The surface this binder covered, on a YfiR family protein from Pseudomonadota, lies near the end of the target's chain, where a strand leads into a short helix, a loop and another helical turn. It mixes greasy side chains with charged ones and exposed backbone, and the binder laid the face of a beta sheet across it.

Target sequence: MRQVVLGIISFTRWPTTPVHLHLCVTGRPDYAAGLTDTLQAGSTVLDVQRVRFDDLALGIACDVVYLGTLANGERTRVRAALAGHPVLTIAEHDPSCTAGSMFCLTVESERVTFEINLDAVARSGVRVHPNVLNLARPPVTP

Starting binder: MLEELDLPGYTAAEFNRYPDGDLQVYLAARLSDGSTVKLYALASGGEISFMIQAERDTAEARREQRRQRREARRILRAAQ

Computed backbone of the complex, before any changes:
């Protein structure tokens, strides 16, 4: 989990290029145990914090939001709080990747894969390099 | 800066020009078979890279093709 999240972050550029990013974990995550304290994505330091889904400062305080399990109304509130702010969003438990997050993780056995919501990416305010697809290796050749 | 264009036949046509000269392009279109094709492109440092997605269940398309073949055979037999 941690390696996939750090990989996605490494392909993302914010409008300001801070050395220091805030990774906010919200909702009820099942796979976020490795997202604690301080992490490093290349030369970028990430401070990890747990944040309530209804925190009004989400879009200002967070550069990355990792979404655990949320009810539909809670997801709508998070999306509204992030609107207009340059925030990278990564979700668990959104298999169709239609709930508004840019990246949606699937964890099966010992593998983590993701789907991308290109609508969300295009409107996020952050810049995602398409080489991020190199992280999504298929399990077997096409 | 995000610019939206109202282009016929597209469900999204969006451009974002960054101060450092990068250009981000997002296009989405619904095809005649009901599928959706999406393109996200980034032009940076003299290079262009992109992601393309197609959103349609190919099994549904195959079922429709089988229905059409059965109906065509039925019509052909009735004409003999």
């Amino acid at each position: 989990m941690r390696q996939v999240v750090l990989g996605i972050i490494s392909f993302t550029r914010w409008p300001t290029t801070p050395v220091h990013l805030h990774l906010c974990v919200t909702g009820r995550p099942d796979y976020a145990a490795g997202l604690t304290d301080t992490l490093q994505a290349g030369s970028t330091v990430l401070d990890v914090q747990r944040v309530r889904f209804d925190d009004l400062a989400l879009g200002i305080a967070c550069d990355v939001v990792y979404l655990g399990t949320l009810a539909n109304g809670e997801r709508t509130r998070v999306r509204a709080a992030l609107a207009g702010h340059p925030v990278l969003t990564i979700a668990e438990h959104d298999p169709s990747c239609t709930a508004g997050s840019m990246f949606c993780l699937t964890v099966e056995s010992e593998r983590v894969t993701f789907e991308i919501n290109l609508d969300a990416v295009a409107r996020s305010g952050v810049r995602v390099h398409p080489n991020v697809l190199n992280l999504a290796r298929p399990p077997v050749t096409p | 800066m995000l610019e939206e264009l109202d282009l016929p036949g597209y469900t999204a046509a969006e451009f974002n020009r960054y101060p450092d000269g990068d250009l981000q392009v997002y296009l989405a279109a619904r095809l005649s078979d009901g599928s959706t094709v999406k393109l996200y492109a980034l032009a940076s440092g003299g290079e262009i890279s992109f992601m393309i997605q197609a959103e349609r269940d190919t099994a549904e398309a195959r079922r429709e093709q089988r229905r059409q073949r059965r109906e065509a055979r039925r019509i052909l037999r009735a004409a003999q």

All structures and binding effects described here were computed, and none was measured at the bench.

In the starting model, the binder's Y26, Y40, L42, S49 and M51 covered a largely nonpolar patch that included the target's L118, A122 and P130. Around it, binder E14 paired with target R123, K38 with D119, and D20 and D22 with R127. Each trial made one or more swaps in the template, meaning the best design up to that point. Below, residues numbered above 100 belong to the target, and lower numbers belong to the binder unless stated otherwise.

Trial 1, Q24E+K38N, ranked far lower than the start. Q24 had donated a hydrogen bond to the backbone of A122, and K38 had formed a salt bridge with D119. Glutamate cannot normally donate that bond and asparagine has no charge, so either loss could have mattered. The variant had no reliable placement on the target, which left its contacts unknown.

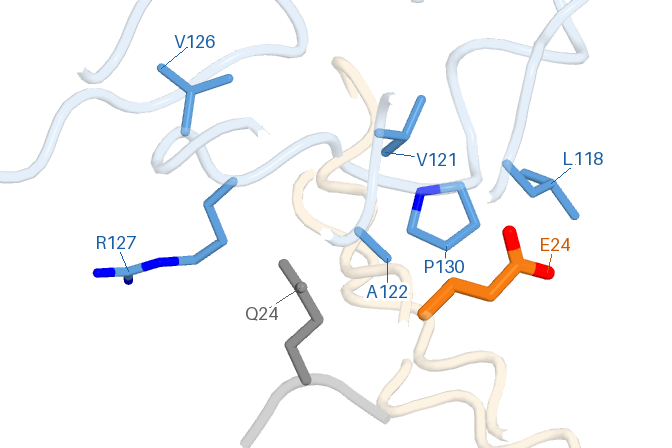
Q24E, laid onto the earlier design's pose near A122 and R127, with the old side chain gray, the new one orange and target residues blue. The close-ups each come from a single predicted structure, whose polar contacts are dashed; some don't hold up in repeat predictions, and the text doesn't count them.

In trial 2, M51Y was predicted to improve binding greatly. Methionine, on the last of the binder's contacting strands, had touched L118, P130 and L133. Tyrosine kept both leucines and traded P130 for I116, while Y40 lost touch with A122. A flat, rigid ring plausibly suited this nonpolar surface better than a flexible chain. This design became the template.

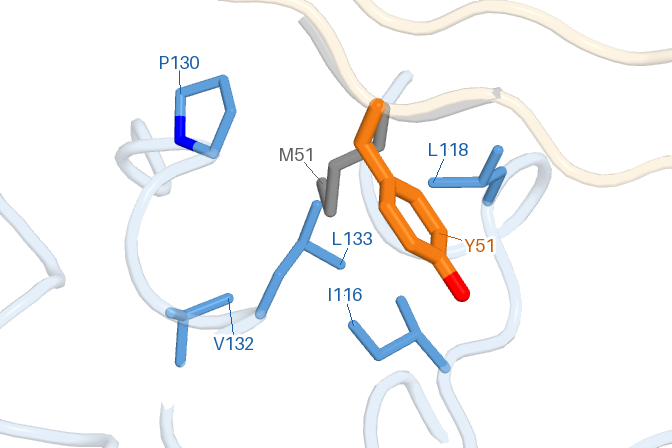
M51Y among the target's I116, L118, P130 and L133.

Y51W, in trial 3, ranked far lower. Where tyrosine had rested against I116, L118 and L133, tryptophan left the model unsure how the proteins met. Its double ring may have been too bulky or the wrong shape.

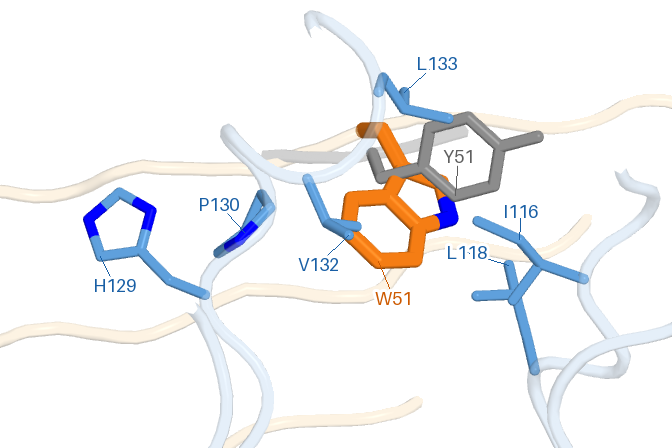
Y51W with the target's I116, L118 and L133.

Trial 4 combined F15L+Y18F and ranked higher. Position 15 had no consistent contact with the target either way, and the ring at 18, on the same strand, lay against R127 with or without its hydroxyl. Elsewhere, K38 came to touch L118 and Y40 regained A122. That suggested a subtle resettling of the sheet, though neither swap could be credited alone. Both joined the template.

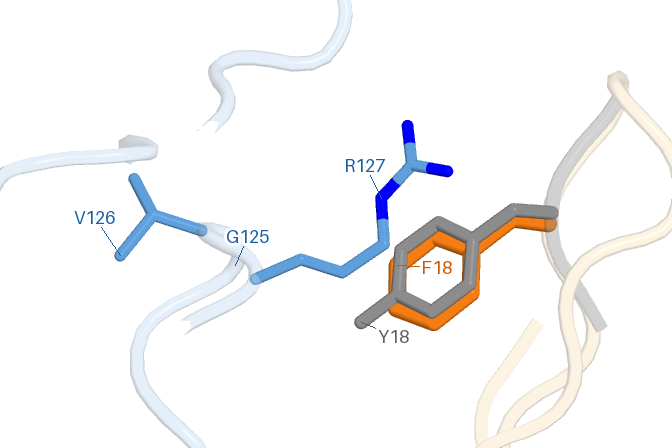
Y18F beside the target's G125, V126 and R127.

Y26N+L42I followed in trial 5 and was predicted to impair binding severely. Y26 had covered L118, D119 and A122 and hydrogen-bonded to D119, while L42 had leaned on R127 and P130. No dependable complex emerged. Asparagine offers much less surface than tyrosine, making it the likelier culprit, but isoleucine's different branching could also have hurt.

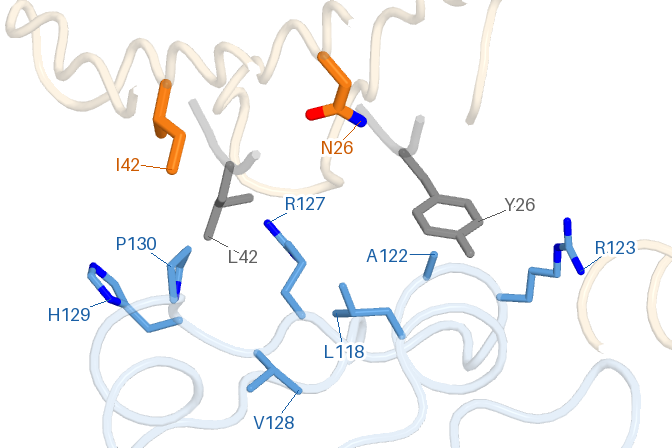
Y26N+L42I, laid onto the earlier design's pose near L118, A122, R127 and P130.

With S49N+Y51M, trial 6 ranked far below the template. Asparagine kept serine's contact with P130 and added H129. Methionine returned to L118, P130 and L133, giving up I116 and N134, both of which the template's tyrosine now reached. K38 also slipped off L118, and Y40 off L133, so the losses clustered around the missing ring.

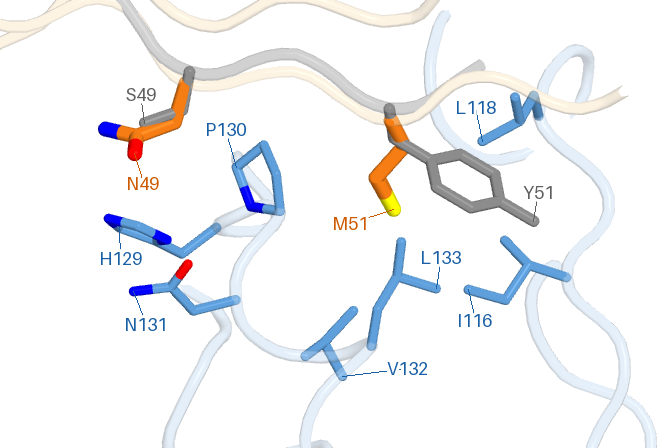
S49N+Y51M with the target's I116, L118, H129, P130 and L133.

Trial 7 made L42R+Q53M, and the ranking fell steeply. The first swap put a positive charge where leucine had touched the positive R127. The second removed a glutamine that had touched L118 and hydrogen-bonded to the backbone of I116. Repulsion and a missing bond were both plausible causes, but the binder's position was too uncertain to tell.

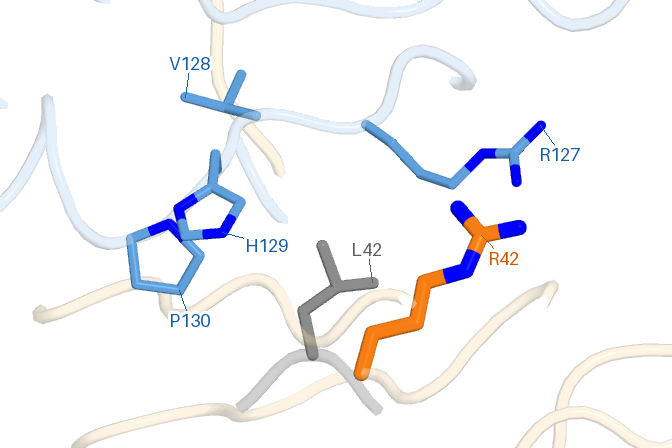
L42R, laid onto the earlier design's pose near R127, H129 and P130.

D20E+Q53Y, trial 8, was predicted to impair binding heavily. From its loop, D20 had formed salt bridges with the target's R13 and R127, which the longer glutamate only grazed. Tyrosine at 53 made no lasting contact, losing both the I116 backbone bond and the touch on L118. Y51 picked up P130, but that evidently did not compensate.

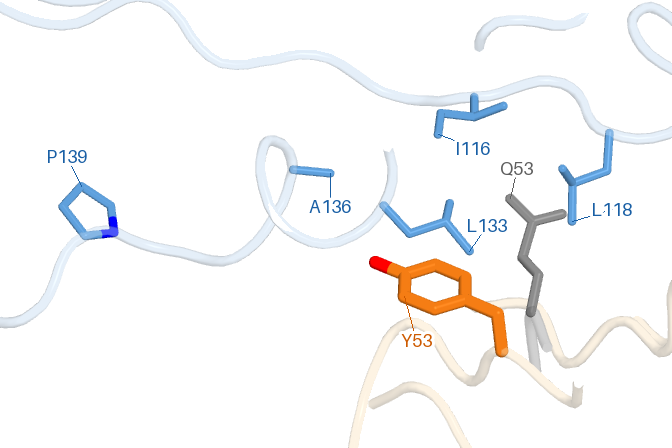
Q53Y near the target's I116, L118 and L133.

In trial 9, F18L+Y40L ranked much lower. F18 had rested on R127. Y40, in the middle of the sheet, had spanned L118, V121, A122, P130 and L133 while hydrogen-bonding to the backbone of V128. Leucine is shorter and has no hydroxyl, so this probably hollowed out the center of the interface, although the model gave no trustworthy arrangement and F18L may have contributed.

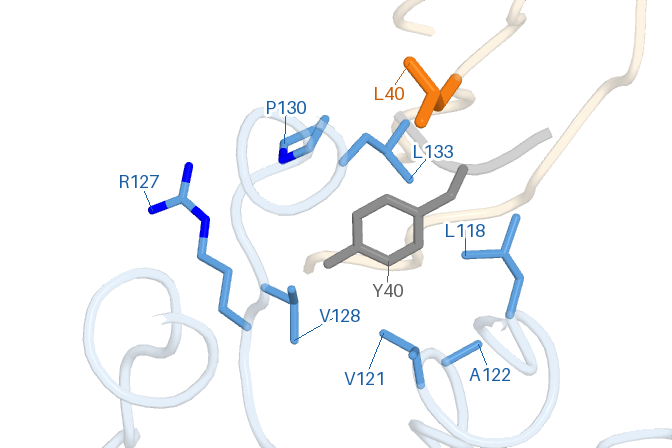
Y40L with the target's L118, V121, A122, V128 and P130.

A large drop in rank also came with L42E+Y51L in trial 10. Glutamate might have paired with R127, but it also put a charge where leucine had met the nonpolar P130. Meanwhile position 51 lost the ring that had stretched from I116 to N134. With no convincing docked structure, neither explanation could be checked.

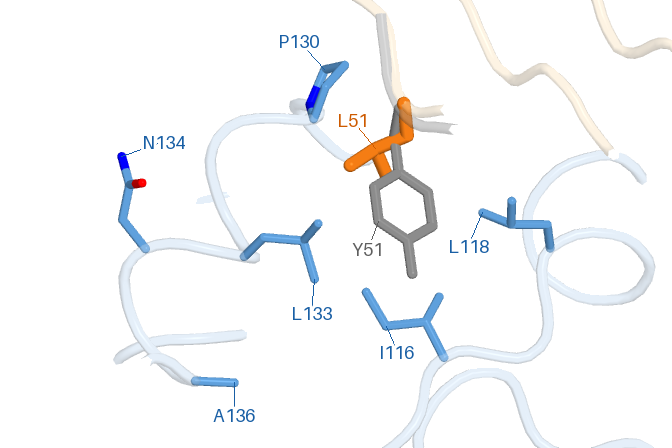
Y51L near the target's I116, L118, L133 and N134.

Trial 11 was Y51M on its own, and it ranked far lower. As in trial 6, methionine touched L118, P130 and L133 but missed I116 and N134, while K38 lost L118 and Y40 lost L133. This swap was therefore enough to account for that earlier drop, leaving the effect of S49N unresolved.

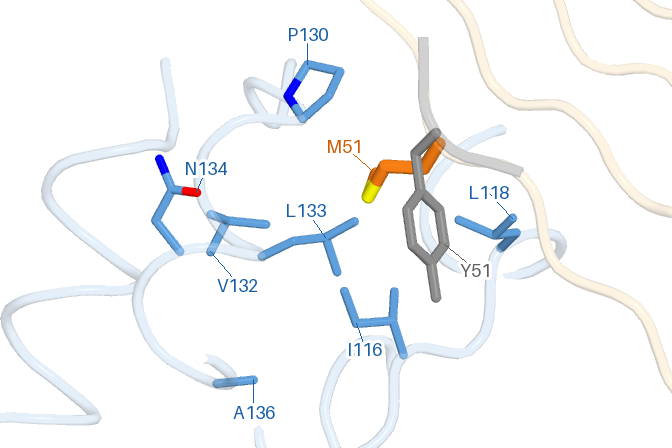
Y51M among the target's I116, L118, P130, L133 and N134.

For E14R+K38A, in trial 12, the prediction was greatly impaired binding. E14 had paired with R123, whereas arginine brought a like charge close to it and formed a salt bridge with D119 instead. Alanine at 38 gave up lysine's bridge to D119 and only brushed L118. Y26 lost its hydrogen bond to D119 too, and Y40 its contact with A122. The original charge pattern appeared to suit this helix better.

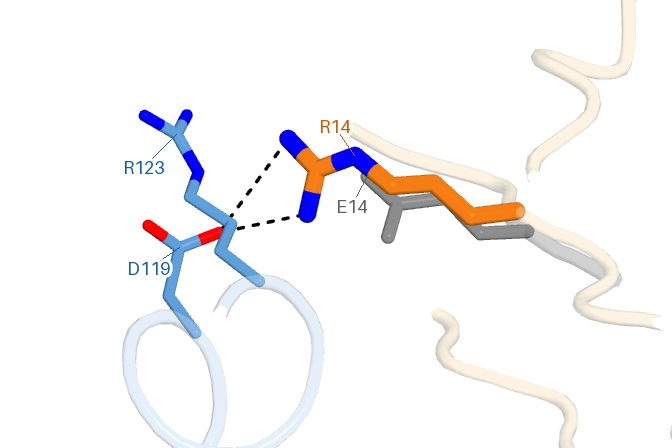
E14R with the target's D119 and R123.

Trial 13 paired F18Y+Y51M and ranked far lower. Tyrosine at 18 lay against R127 just as phenylalanine had, and methionine at 51 repeated the losses of trial 11. Since Y51M alone had been so costly, this said little about the hydroxyl at 18.

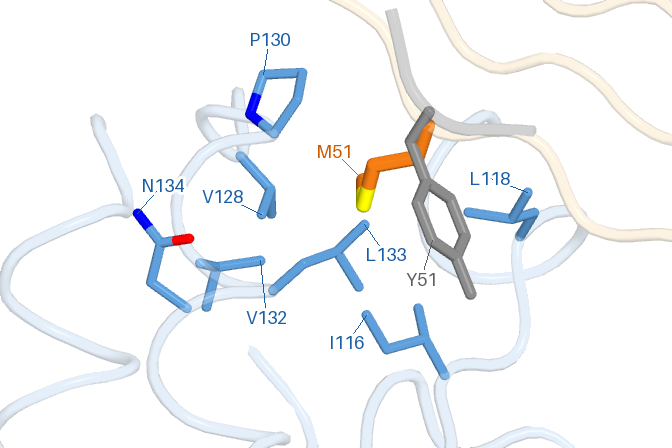
Y51M beside the target's I116, L118, P130 and L133.

The ranking went sharply lower with A12Q+D22W in trial 14. A12 had been only marginally in contact with R123, but D22 had nestled against R127 and formed salt bridges with both it and the target's R13. Exchanging that small acid for a large neutral ring seemed the more disruptive swap, though the model could not settle on a complex to confirm it.

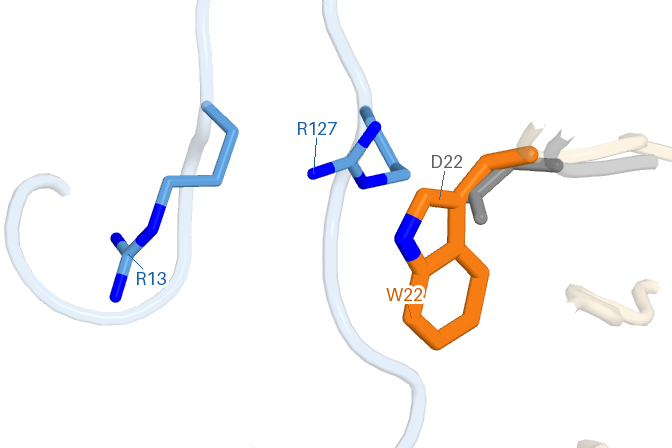
D22W near the target's R13 and R127.

Trial 15, Y51F, removed just a hydroxyl and was predicted to impair binding substantially. Phenylalanine touched the same I116, L118, L133 and N134. However, Q53 lost its bond to the backbone of I116, and new contacts appeared near the binder's tail, from R69 to the backbone of A136 and from L76 to the target's F11 and L135. The binder may have shifted, but the contacts at 51 did not explain why the hydroxyl mattered.

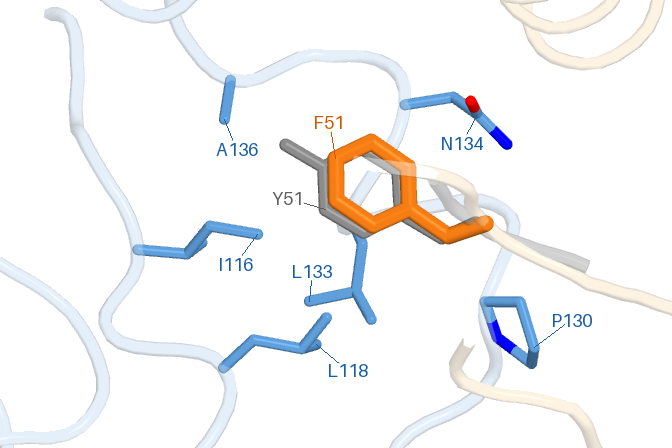
Y51F with the target's I116, L118, L133 and N134.

D20Y+Q24T ranked higher in trial 16. Tyrosine at 20 gave up both of aspartate's salt bridges and found no regular partner, while threonine at 24 lost glutamine's hold on A122 and only skimmed R127. D22 also parted from the target's R13, and K38 from L118. The gains were nearby, where F18 spread onto G125 and V126, and P19 met the target's P15. A closer fit along this edge may have outweighed the lost polar bonds, though the responsible swap was not isolated. Both were kept in the template.

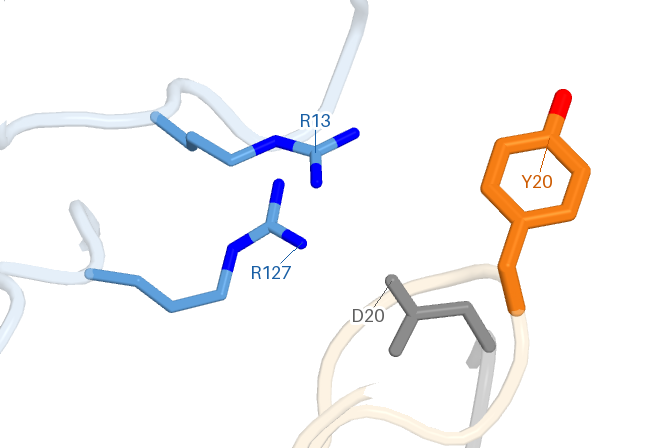
D20Y near the target's R13 and R127.

In trial 17, F18Y+Y26E ranked far lower and yielded no credible complex. A hydroxyl was added to the ring lying along G125, V126 and R127, and an acid replaced the tyrosine that had covered L118 and A122 and bonded to D119. Repulsion from D119 was a reasonable suspect, as was the loss of ring surface, which trial 5 shared.

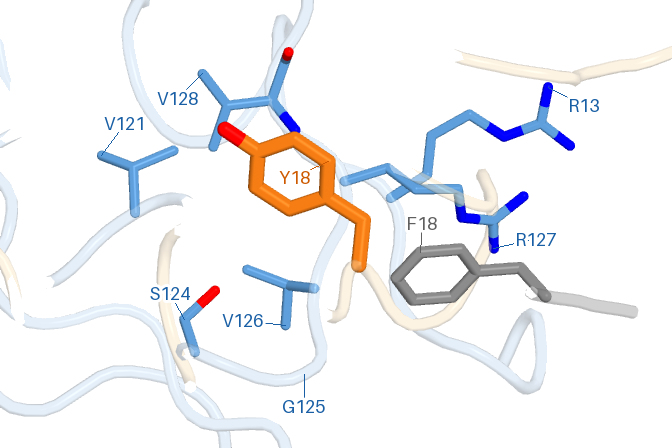
F18Y, laid onto the earlier design's pose beside G125, V126 and R127.

Trial 18, T24D+L42H, was predicted to impair binding considerably. Aspartate turned threonine's glancing contact with R127 into a salt bridge. Histidine kept leucine's contacts with R127, H129 and P130 and added a hydrogen bond to R127, as did the backbones of L23 and A43. The contacts did not explain the drop, although burying polar groups carries a cost that new bonds do not always repay.

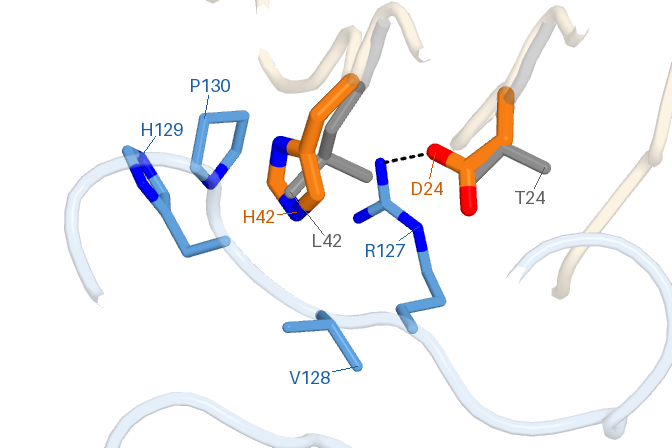
T24D+L42H around the target's R127, H129 and P130.

The best design overall came from trial 16 and carried F15L+Y18F+D20Y+Q24T+M51Y. It ranked far higher than the start, and its interface was predicted with confidence.

Final binder: MLEELDLPGYTAAELNRFPYGDLTVYLAARLSDGSTVKLYALASGGEISFYIQAERDTAEARREQRRQRREARRILRAAQ

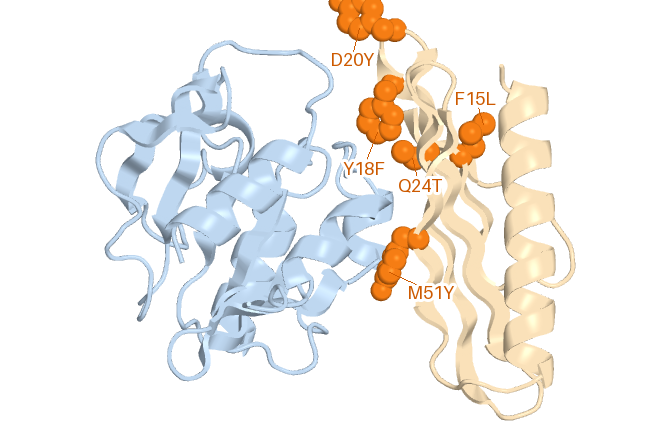
The final complex, with the target pale blue, the binder pale orange and side chains that differ from the start as orange spheres.

For this target, the predictions favored a sheet with tyrosines at its center. Position 51 gave the firmest evidence, since methionine, phenylalanine and tryptophan each ranked far lower as single swaps. In the final model Y51 touched L118, P130 and L133, just as the starting methionine had, so its advantage went beyond which residues it reached. Y40 and Y26 each combined a broad ring over L118 and A122 with a hydrogen bond, to the V128 backbone and to D119 respectively. The best design also held Q53 against the backbone of I116, S49 and the nonpolar L42 over P130, and F18 along G125 to R127, with P19 on the target's P15. Support for these positions was looser, coming from paired swaps or contacts alone.

At the rim, the predictions favored keeping opposite charges matched, with E14 facing R123, D22 facing R127 and K38 facing D119. They argued against shrinking the central rings, setting like charges side by side, or making position 42 polar. They also gave no reason to collect polar bonds for their own sake: the design that shed those of D20 and Q24 ranked higher, and the one that crowded new ones around R127 ranked far lower.